# Minibinder variants against an Actinomycetes DoxX-like protein

A phenylalanine projects from the middle of the binding site on this DoxX-like protein from Actinomycetes. Around its ring lies a mostly helical surface of glycines, threonines and aliphatic side chains, with lysine and arginine toward one end. The binder, a 68-residue minibinder, covers this surface mainly with its first and third helices.

Target sequence: MKNAEKQWNRNPKTARVVAAVASKSPAVVTAKAAYKTGRATATVLPKLIGFGIAGTGLAHLVLPQAFESITKLAFPENTREWIYANGASETMIGLAISNSPTRVCGLVGLAAYVGFLGSRIVRS

Starting binder sequence: SFGEILYYIFKFSILGIAAKYKDDGKVQDVARAFLKDAKENPEPDPAAALKYLLELAEIFIENEAEKE

Predicted complex (target, then binder):
Amino acid sequence: MKNAEKQWNRNPKTARVVAAVASKSPAVVTAKAAYKTGRATATVLPKLIGFGIAGTGLAHLVLPQAFESITKLAFPENTREWIYANGASETMIGLAISNSPTRVCGLVGLAAYVGFLGSRIVRS
Amino acid sequence: SFGEILYYIFKFSILGIAAKYKDDGKVQDVARAFLKDAKENPEPDPAAALKYLLELAEIFIENEAEKE
Repeated sequence: MKNAEKQWNRNPKTARVVAAVASKSPAVVTAKAAYKTGRATATVLPKLIGFGIAGTGLAHLVLPQAFESITKLAFPENTREWIYANGASETMIGLAISNSPTRVCGLVGLAAYVGFLGSRIVRS
Repeated sequence: SFGEILYYIFKFSILGIAAKYKDDGKVQDVARAFLKDAKENPEPDPAAALKYLLELAEIFIENEAEKE
């Protein structure tokens, strides 16, 4: 331990070569790439979720009939109008979540929207 | 149908991303490829649409990784 460790520490050119070889090791290169990709994915994921929610909102406009049975649970009267209103709300909420400066506002809106729907289902 | 719902969720997610990121050439290329395929194959295919959405996700991840 003492002489081998001391040898590489005393010669800075040797320390650079050892560090360069270690950094080129397939395991180290793979681990660094995985960590960087994981951090980037976690940062991007709320953006993708936001666009997915917005896409769900817009799907109400194209396929209102597909949302009729679930929307009727909360809105038995004027169900079709509520399908379009809910679609618009989800679109705005999703776009807010997809945009970093408005993300917190979008998440608050999502919670309020879900809470509103839940209270309607309980009261119906 | 469930497949139709998924297709339109993915389609509008792609279109929303394309509208937001008009200045990103890679995003625009993927969106144009999706629209071309959708025109040539008008049947709703959620797996095909998901492929384009995953390509957009890869672009975002690459762009984010380049900041470091």

Every structure and binding outcome here comes from prediction, not measurement. Each step mutates the parent, meaning the best design so far, and is compared with it. Mutations always refer to the binder.

## 1. E4->R/F12->A

It seems that E4->R/F12->A is highly unfavorable to predicted binding. In helix 1 of the parent, F12 lies across target G55, L58, A59 and V62, while E4 only grazes target L63. The variant has no reliable pose and is dropped. Alanine probably leaves the ring's space unfilled, although the arginine may share the blame.

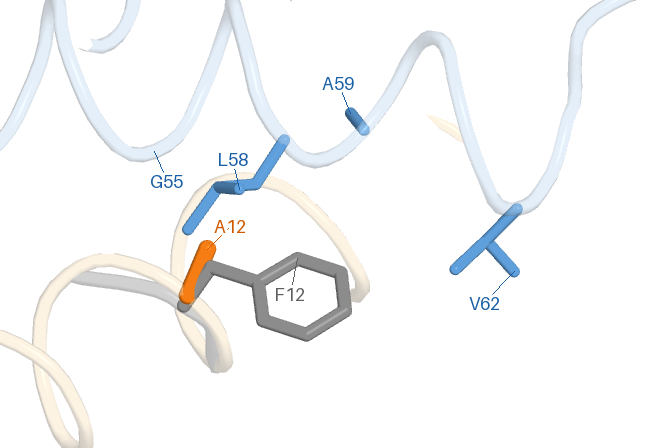
F12->A overlaid on the parent's pose, with the old side chain gray, the new one orange and target G55, L58, A59 and V62 blue. Throughout, dashed lines are the polar contacts of just the one model drawn; some don't hold up in repeat predictions, and the text doesn't count them.

## 2. A65->D

Think of A65->D as a major downgrade to modelled binding. A65, near the end of helix 3, rests against target K36. Aspartate might look like a partner for that lysine, but the complex becomes uncertain. A carboxylate may be hard to accommodate where a methyl group sits, and it also favors helices less. Alanine stays.

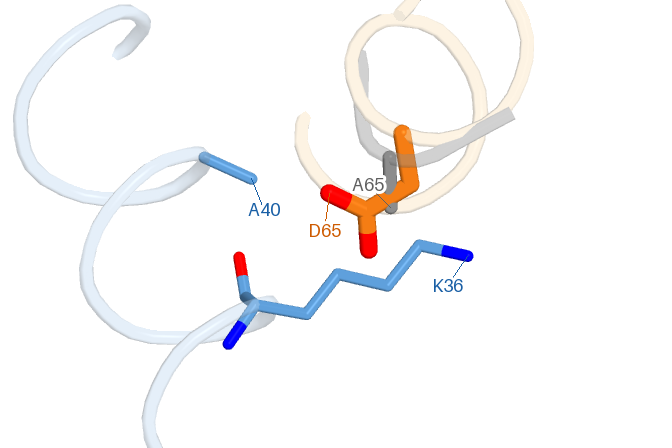
A65->D overlaid on the parent's pose beside target K36 and A40.

## 3. S13->R

The predicted affinity with S13->R falls far below the parent's. S13 in helix 1 donates a hydrogen bond to the backbone of target F51, which requires a close approach. Arginine is probably too long for that gap, though no dependable pose is available to confirm it. Serine is kept.

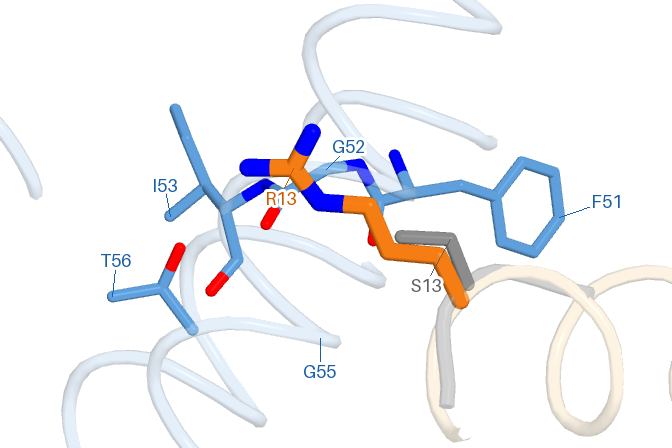
S13->R overlaid on the parent's pose near target F51, G52, G55 and T56.

## 4. E64->N

Under E64->N, computed binding is much worse. Despite its charge, E64 in helix 3 serves as a packing residue against target A40, T43 and V44. Asparagine is one methylene shorter and neutral, so lost reach or lost attraction to this basic end of the site could be responsible. The variant cannot be placed reliably and is set aside.

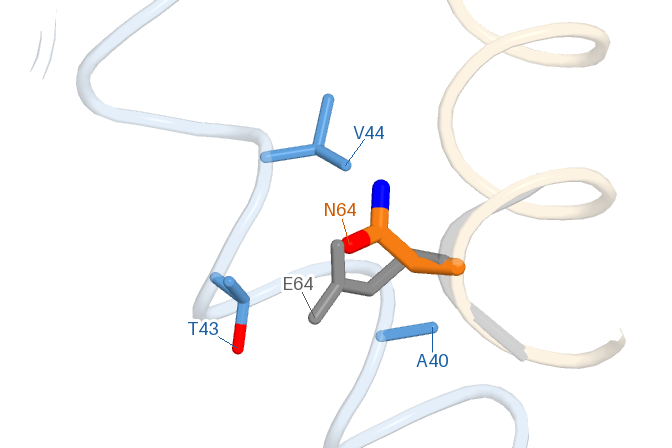
E64->N overlaid on the parent's pose against target A40, T43 and V44.

## 5. Y8->V/F60->V

If the binder undergoes Y8->V/F60->V, its complex is expected to form far less readily. Y8 in helix 1 covers target V62 and L63, and F60 in helix 3 covers target V44, K47 and L48. Valine is hydrophobic but probably too short to replace these rings. No clear pose emerges, and the two effects cannot be separated. Both aromatics stay.

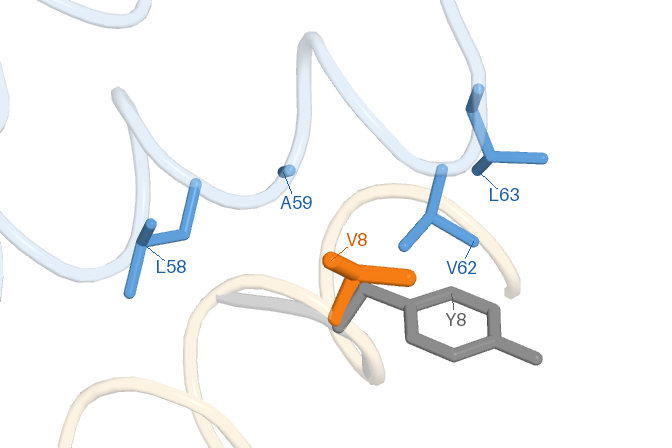
Y8->V overlaid on the parent's pose near target L58, A59, V62 and L63.

## 6. G16->A/I61->K

G16->A/I61->K appears strongly unfavorable to predicted binding. G16 in helix 1 just brushes target F51, while I61 in helix 3 sits against target T41 and V44. The added methyl could crowd the ring, or lysine could bring charge into a largely nonpolar contact. The variant's placement is too uncertain to decide, and neither mutation is kept.

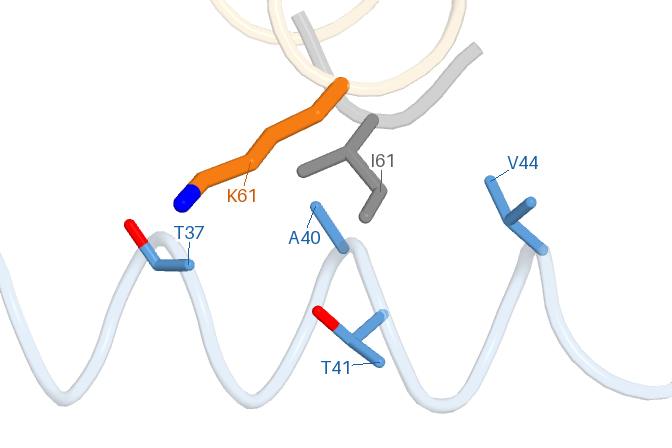
I61->K overlaid on the parent's pose near target T37, A40, T41 and V44.

## 7. Y8->E/K20->Y

Think of Y8->E/K20->Y as a steep downgrade in expected binding. In helix 1, Y8 meets target V62 and L63, and K20 leans on target F51. Glutamate is a poor chemical match for the aliphatic pair, and a rigid tyrosine may not fit where flexible lysine does. Either could explain why no convincing pose forms. The parent is unchanged.

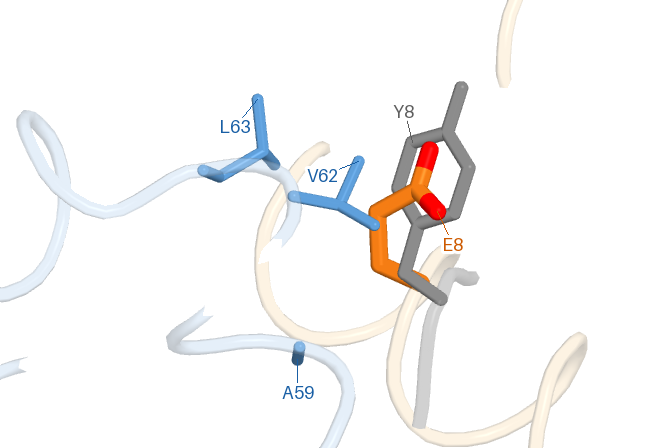
Y8->E beside target A59, V62 and L63.

## 8. I9->F

The modelled affinity conferred by I9->F trails the parent's by a wide margin. I9 in helix 1 fits against target G55 and T56, where the target backbone is close at hand. A phenyl ring may hold the helices apart, although the variant's geometry is unresolved. Isoleucine remains.

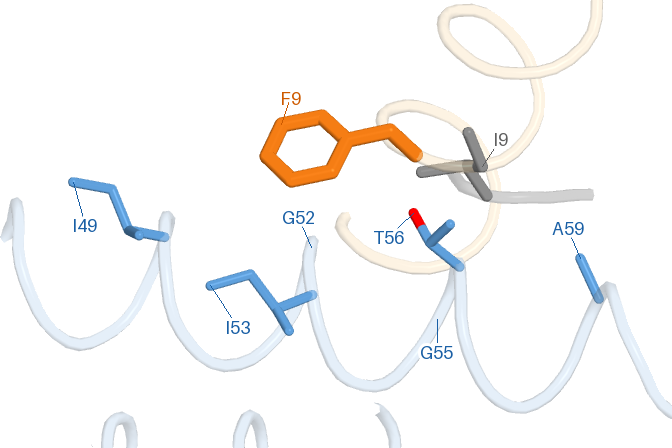
I9->F near target G52, G55, T56 and A59.

## 9. I5->W

Under I5->W, predicted binding is far worse. I5, early in helix 1, touches the small target residue A66 at the edge of the site. Tryptophan gives no trustworthy complex, which suggests that this edge cannot make use of a bulky indole. The starting design is still the parent.

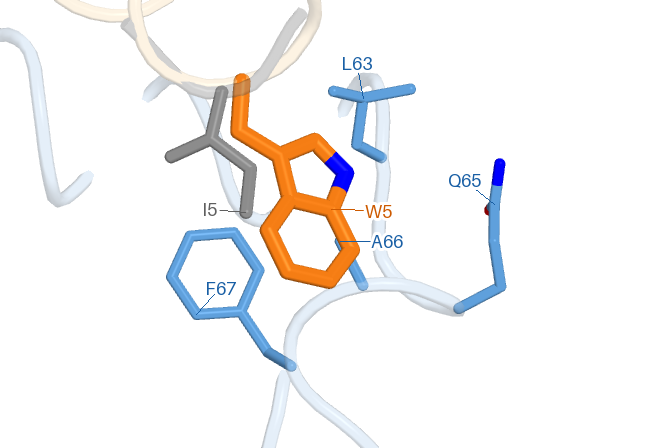
I5->W overlaid on the parent's pose near target L63, Q65, A66 and F67.

## 10. E68->L

If the binder takes on E68->L, the complex is predicted to form more readily. The terminal glutamate makes a salt bridge with target R39, whereas leucine lies against both target K36 and R39. At the other end of the interface, binder I5 gains contact with target F67.

Lysine and arginine carry their charges on long hydrocarbon stems, and covering those stems may be worth more than an exposed ion pair competing with water. This variant becomes the parent.

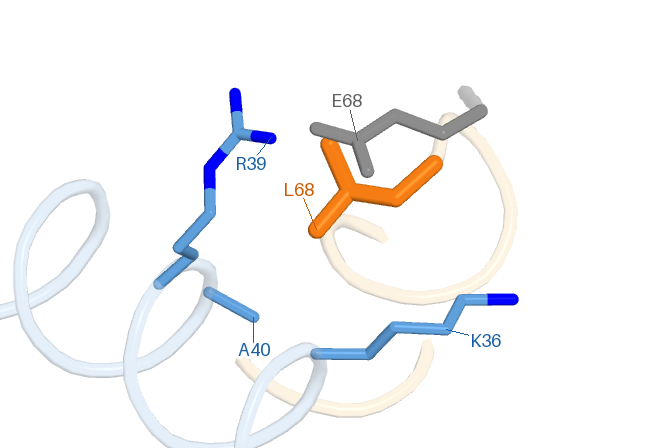
E68->L beside target K36, R39 and A40.

## 11. I9->L

It seems that I9->L, placed in the new parent, is very unfavorable to computed binding. Here I9 contacts target T56, and with leucine the binder has no well-defined position. The two side chains match in size but branch differently. Taken with step 8, this suggests that the spot needs isoleucine's shape as well as its hydrophobicity, and I9 stays.

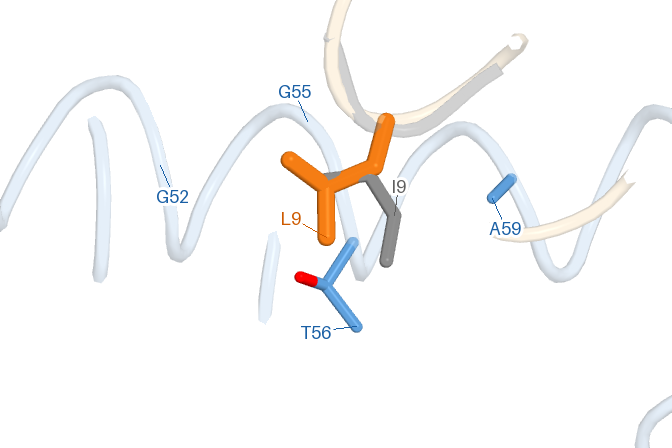
I9->L near target G52, G55, T56 and A59.

## 12. I17->T

Consider I17->T a large downgrade to predicted binding. I17 in helix 1 presses on the ring of target F51. Threonine keeps the beta branch but is smaller and carries a hydroxyl, so it probably makes a poorer cover for an aromatic surface. The variant lacks a credible pose and is discarded.

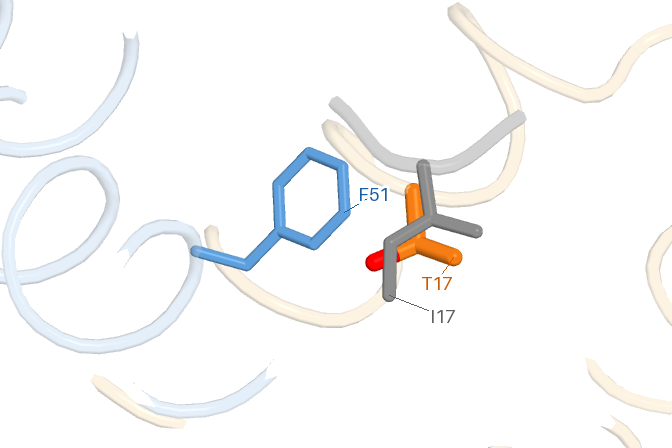
I17->T beside target F51.

## 13. K20->L

The expected affinity with K20->L lags far behind the parent's. Both lysine and leucine pack against target F51, so the contacts do not explain the loss. Target S98 and N99 lie nearby, and a side chain with a polar tip may suit that neighborhood better. Leucine is not carried forward.

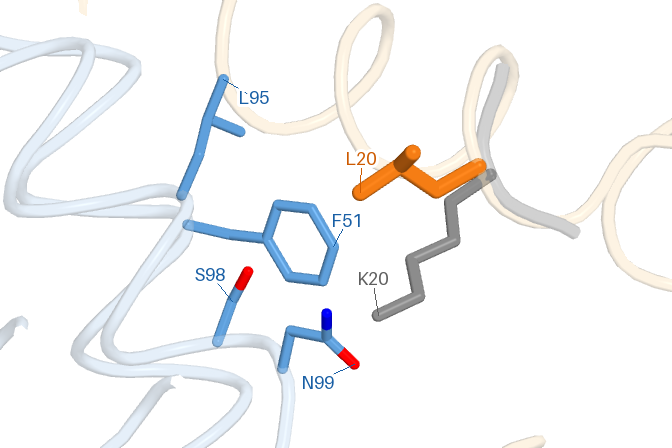
K20->L among target F51, L95, S98 and N99.

## 14. K20->Q/D29->E

Under K20->Q/D29->E, modelled binding is better. Q20 preserves the packing against target F51 and adds a hydrogen bond to N99 in a target loop. Binder position 29, in helix 2, has no consistent target contact with either acid, and binder I5 loses its contact with target F67.

Glutamine's nonpolar stem and amide tip offer the likelier explanation, but it is not tested without D29->E. Both mutations join E68->L in the parent.

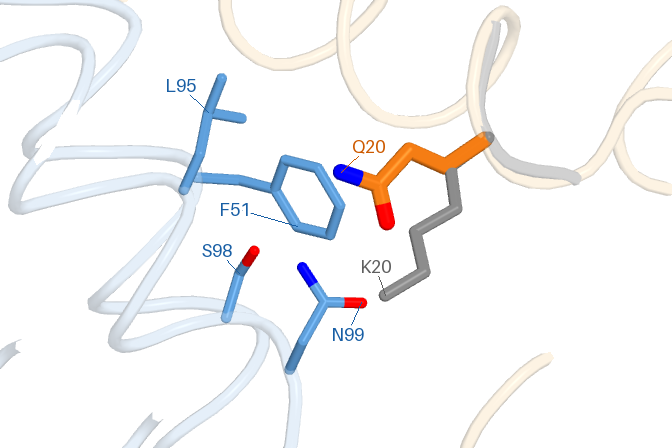
K20->Q among target F51, L95, S98 and N99.

## 15. A65->G

With A65->G, the complex is expected to form less readily. In this parent A65 only skims target K36 and A40, as does glycine, and binder L68 even gains contact with target A40. The contacts therefore offer little explanation. Glycine's flexibility may loosen the end of helix 3. Alanine is retained.

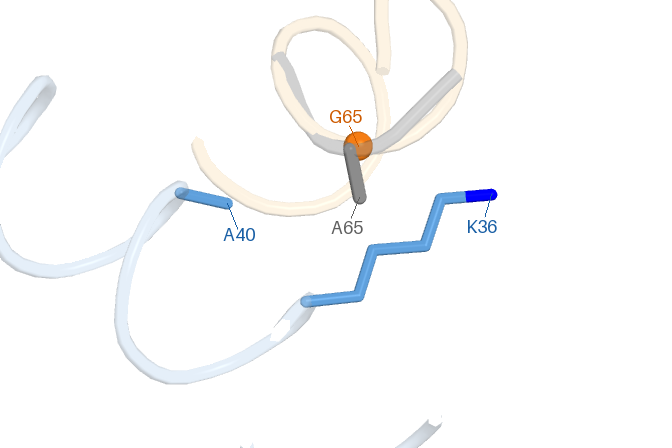
A65->G beside target K36 and A40.

## 16. L68->E

The reversion L68->E looks highly unfavorable to predicted binding. Leucine's packing against target K36 and R39 gives way to a glancing contact with K36, and the earlier salt bridge does not return. Binder I5 regains target F67, so that contact evidently does not track with better outcomes. This supports the reading of step 10, and L68 stays.

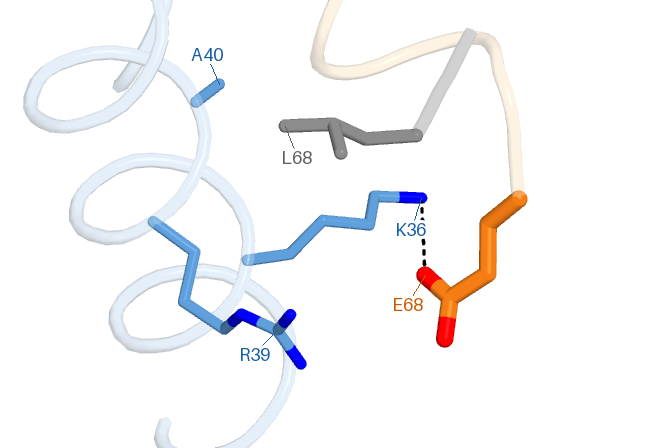
L68->E beside target K36, R39 and A40.

## 17. Q20->I

Think of Q20->I as a severe downgrade to computed binding. Isoleucine still meets target F51 but cannot hydrogen-bond to target N99. Elsewhere, binder Y8 loses target V62 while binder I5 picks up target F67, hinting that helix 1 shifts. As in step 13, a branched, purely nonpolar residue seems ill suited to position 20. Glutamine is kept.

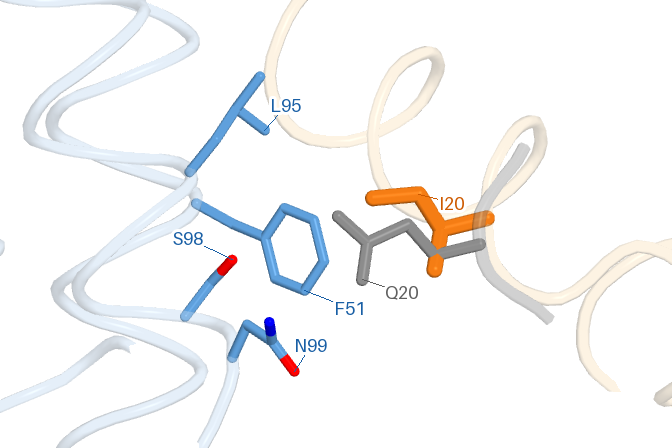
Q20->I among target F51, L95, S98 and N99.

## 18. L53->F

The predicted affinity conferred by L53->F exceeds the parent's. L53 in helix 3 makes no lasting contact with the target, whereas phenylalanine reaches target L48, which binder A57 and F60 already touch. The larger side chain plausibly closes a gap and extends this hydrophobic patch. F53 is carried forward.

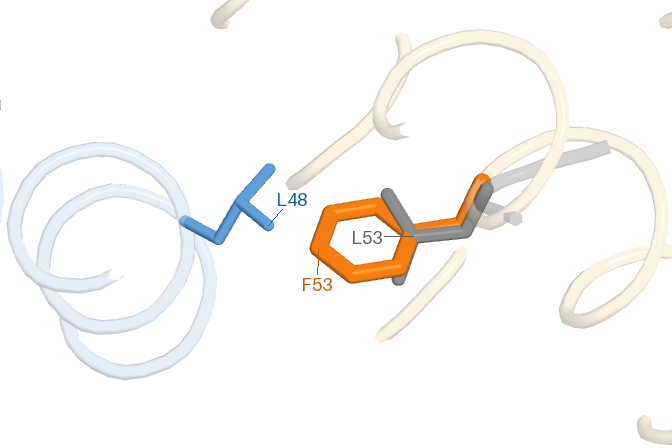
L53->F beside target L48.

## 19. G16->I/Y21->W

Under G16->I/Y21->W, binding is predicted to be much worse. Y21, in the loop after helix 1, hydrogen-bonds to target K47 and packs against both K47 and F51, while binder G16 lightly touches target F51. Tryptophan lacks the tyrosine hydroxyl, and isoleucine may crowd the target's ring. Without a reliable pose or separate variants, neither can be singled out. The parent stands.

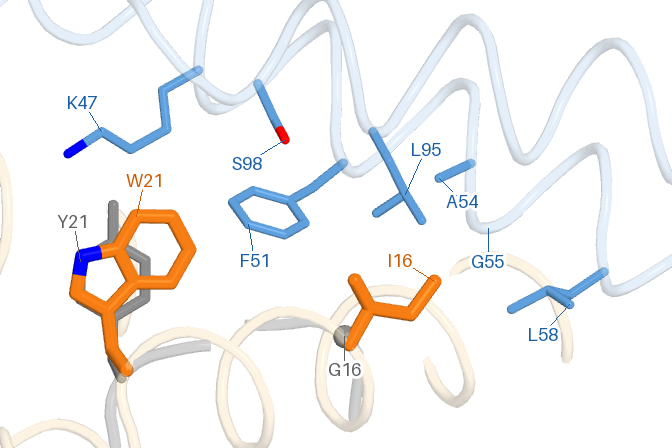
G16->I/Y21->W overlaid on the parent's pose near target K47, F51, A54 and L58.

## The best design

The best design is the variant from step 18, which differs from the start by K20->Q/D29->E/L53->F/E68->L. Its predicted binding is far better than the starting design's, and its interface is modelled with confidence.

Final binder sequence: SFGEILYYIFKFSILGIAAQYKDDGKVQEVARAFLKDAKENPEPDPAAALKYFLELAEIFIENEAEKL

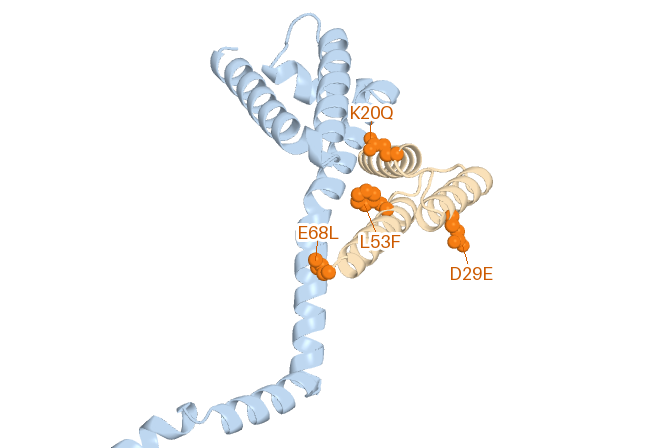
The whole final complex, with the target pale blue, the binder pale orange and the side chains that differ from the start as orange spheres.

## What this target wants from a binder

The predictions favor a closely fitted helix 1. Binder I5, Y8, I9 and F12 supply aliphatic and aromatic cover for the target stretch from G55 to A66, with isoleucine preferred at 5 and 9. Around target F51, they favor a small hydrogen-bond donor at binder position 13 and a hydrophobe at 17. The best design also uses Q20 and Y21, which pack against that ring while hydrogen-bonding to target N99 and K47, respectively.

Along helix 3, the favored arrangement puts nonpolar F53, A57, F60 and I61 over the target surface from T41 to L48. Beyond them, the predictions prefer glutamate at 64, alanine at 65 and a leucine at 68 lying against target K36 and R39.

They argue against extra bulk at binder positions 5, 9 and 13, leucine at 9, threonine at 17, branched aliphatics at 20, asparagine at 64 and glycine at 65. Acids at 65 and 68 fare poorly despite the positive charges nearby. Replacing Y8, F12, G16, Y21, F60 or I61 also looks risky, though that evidence comes only from paired mutations.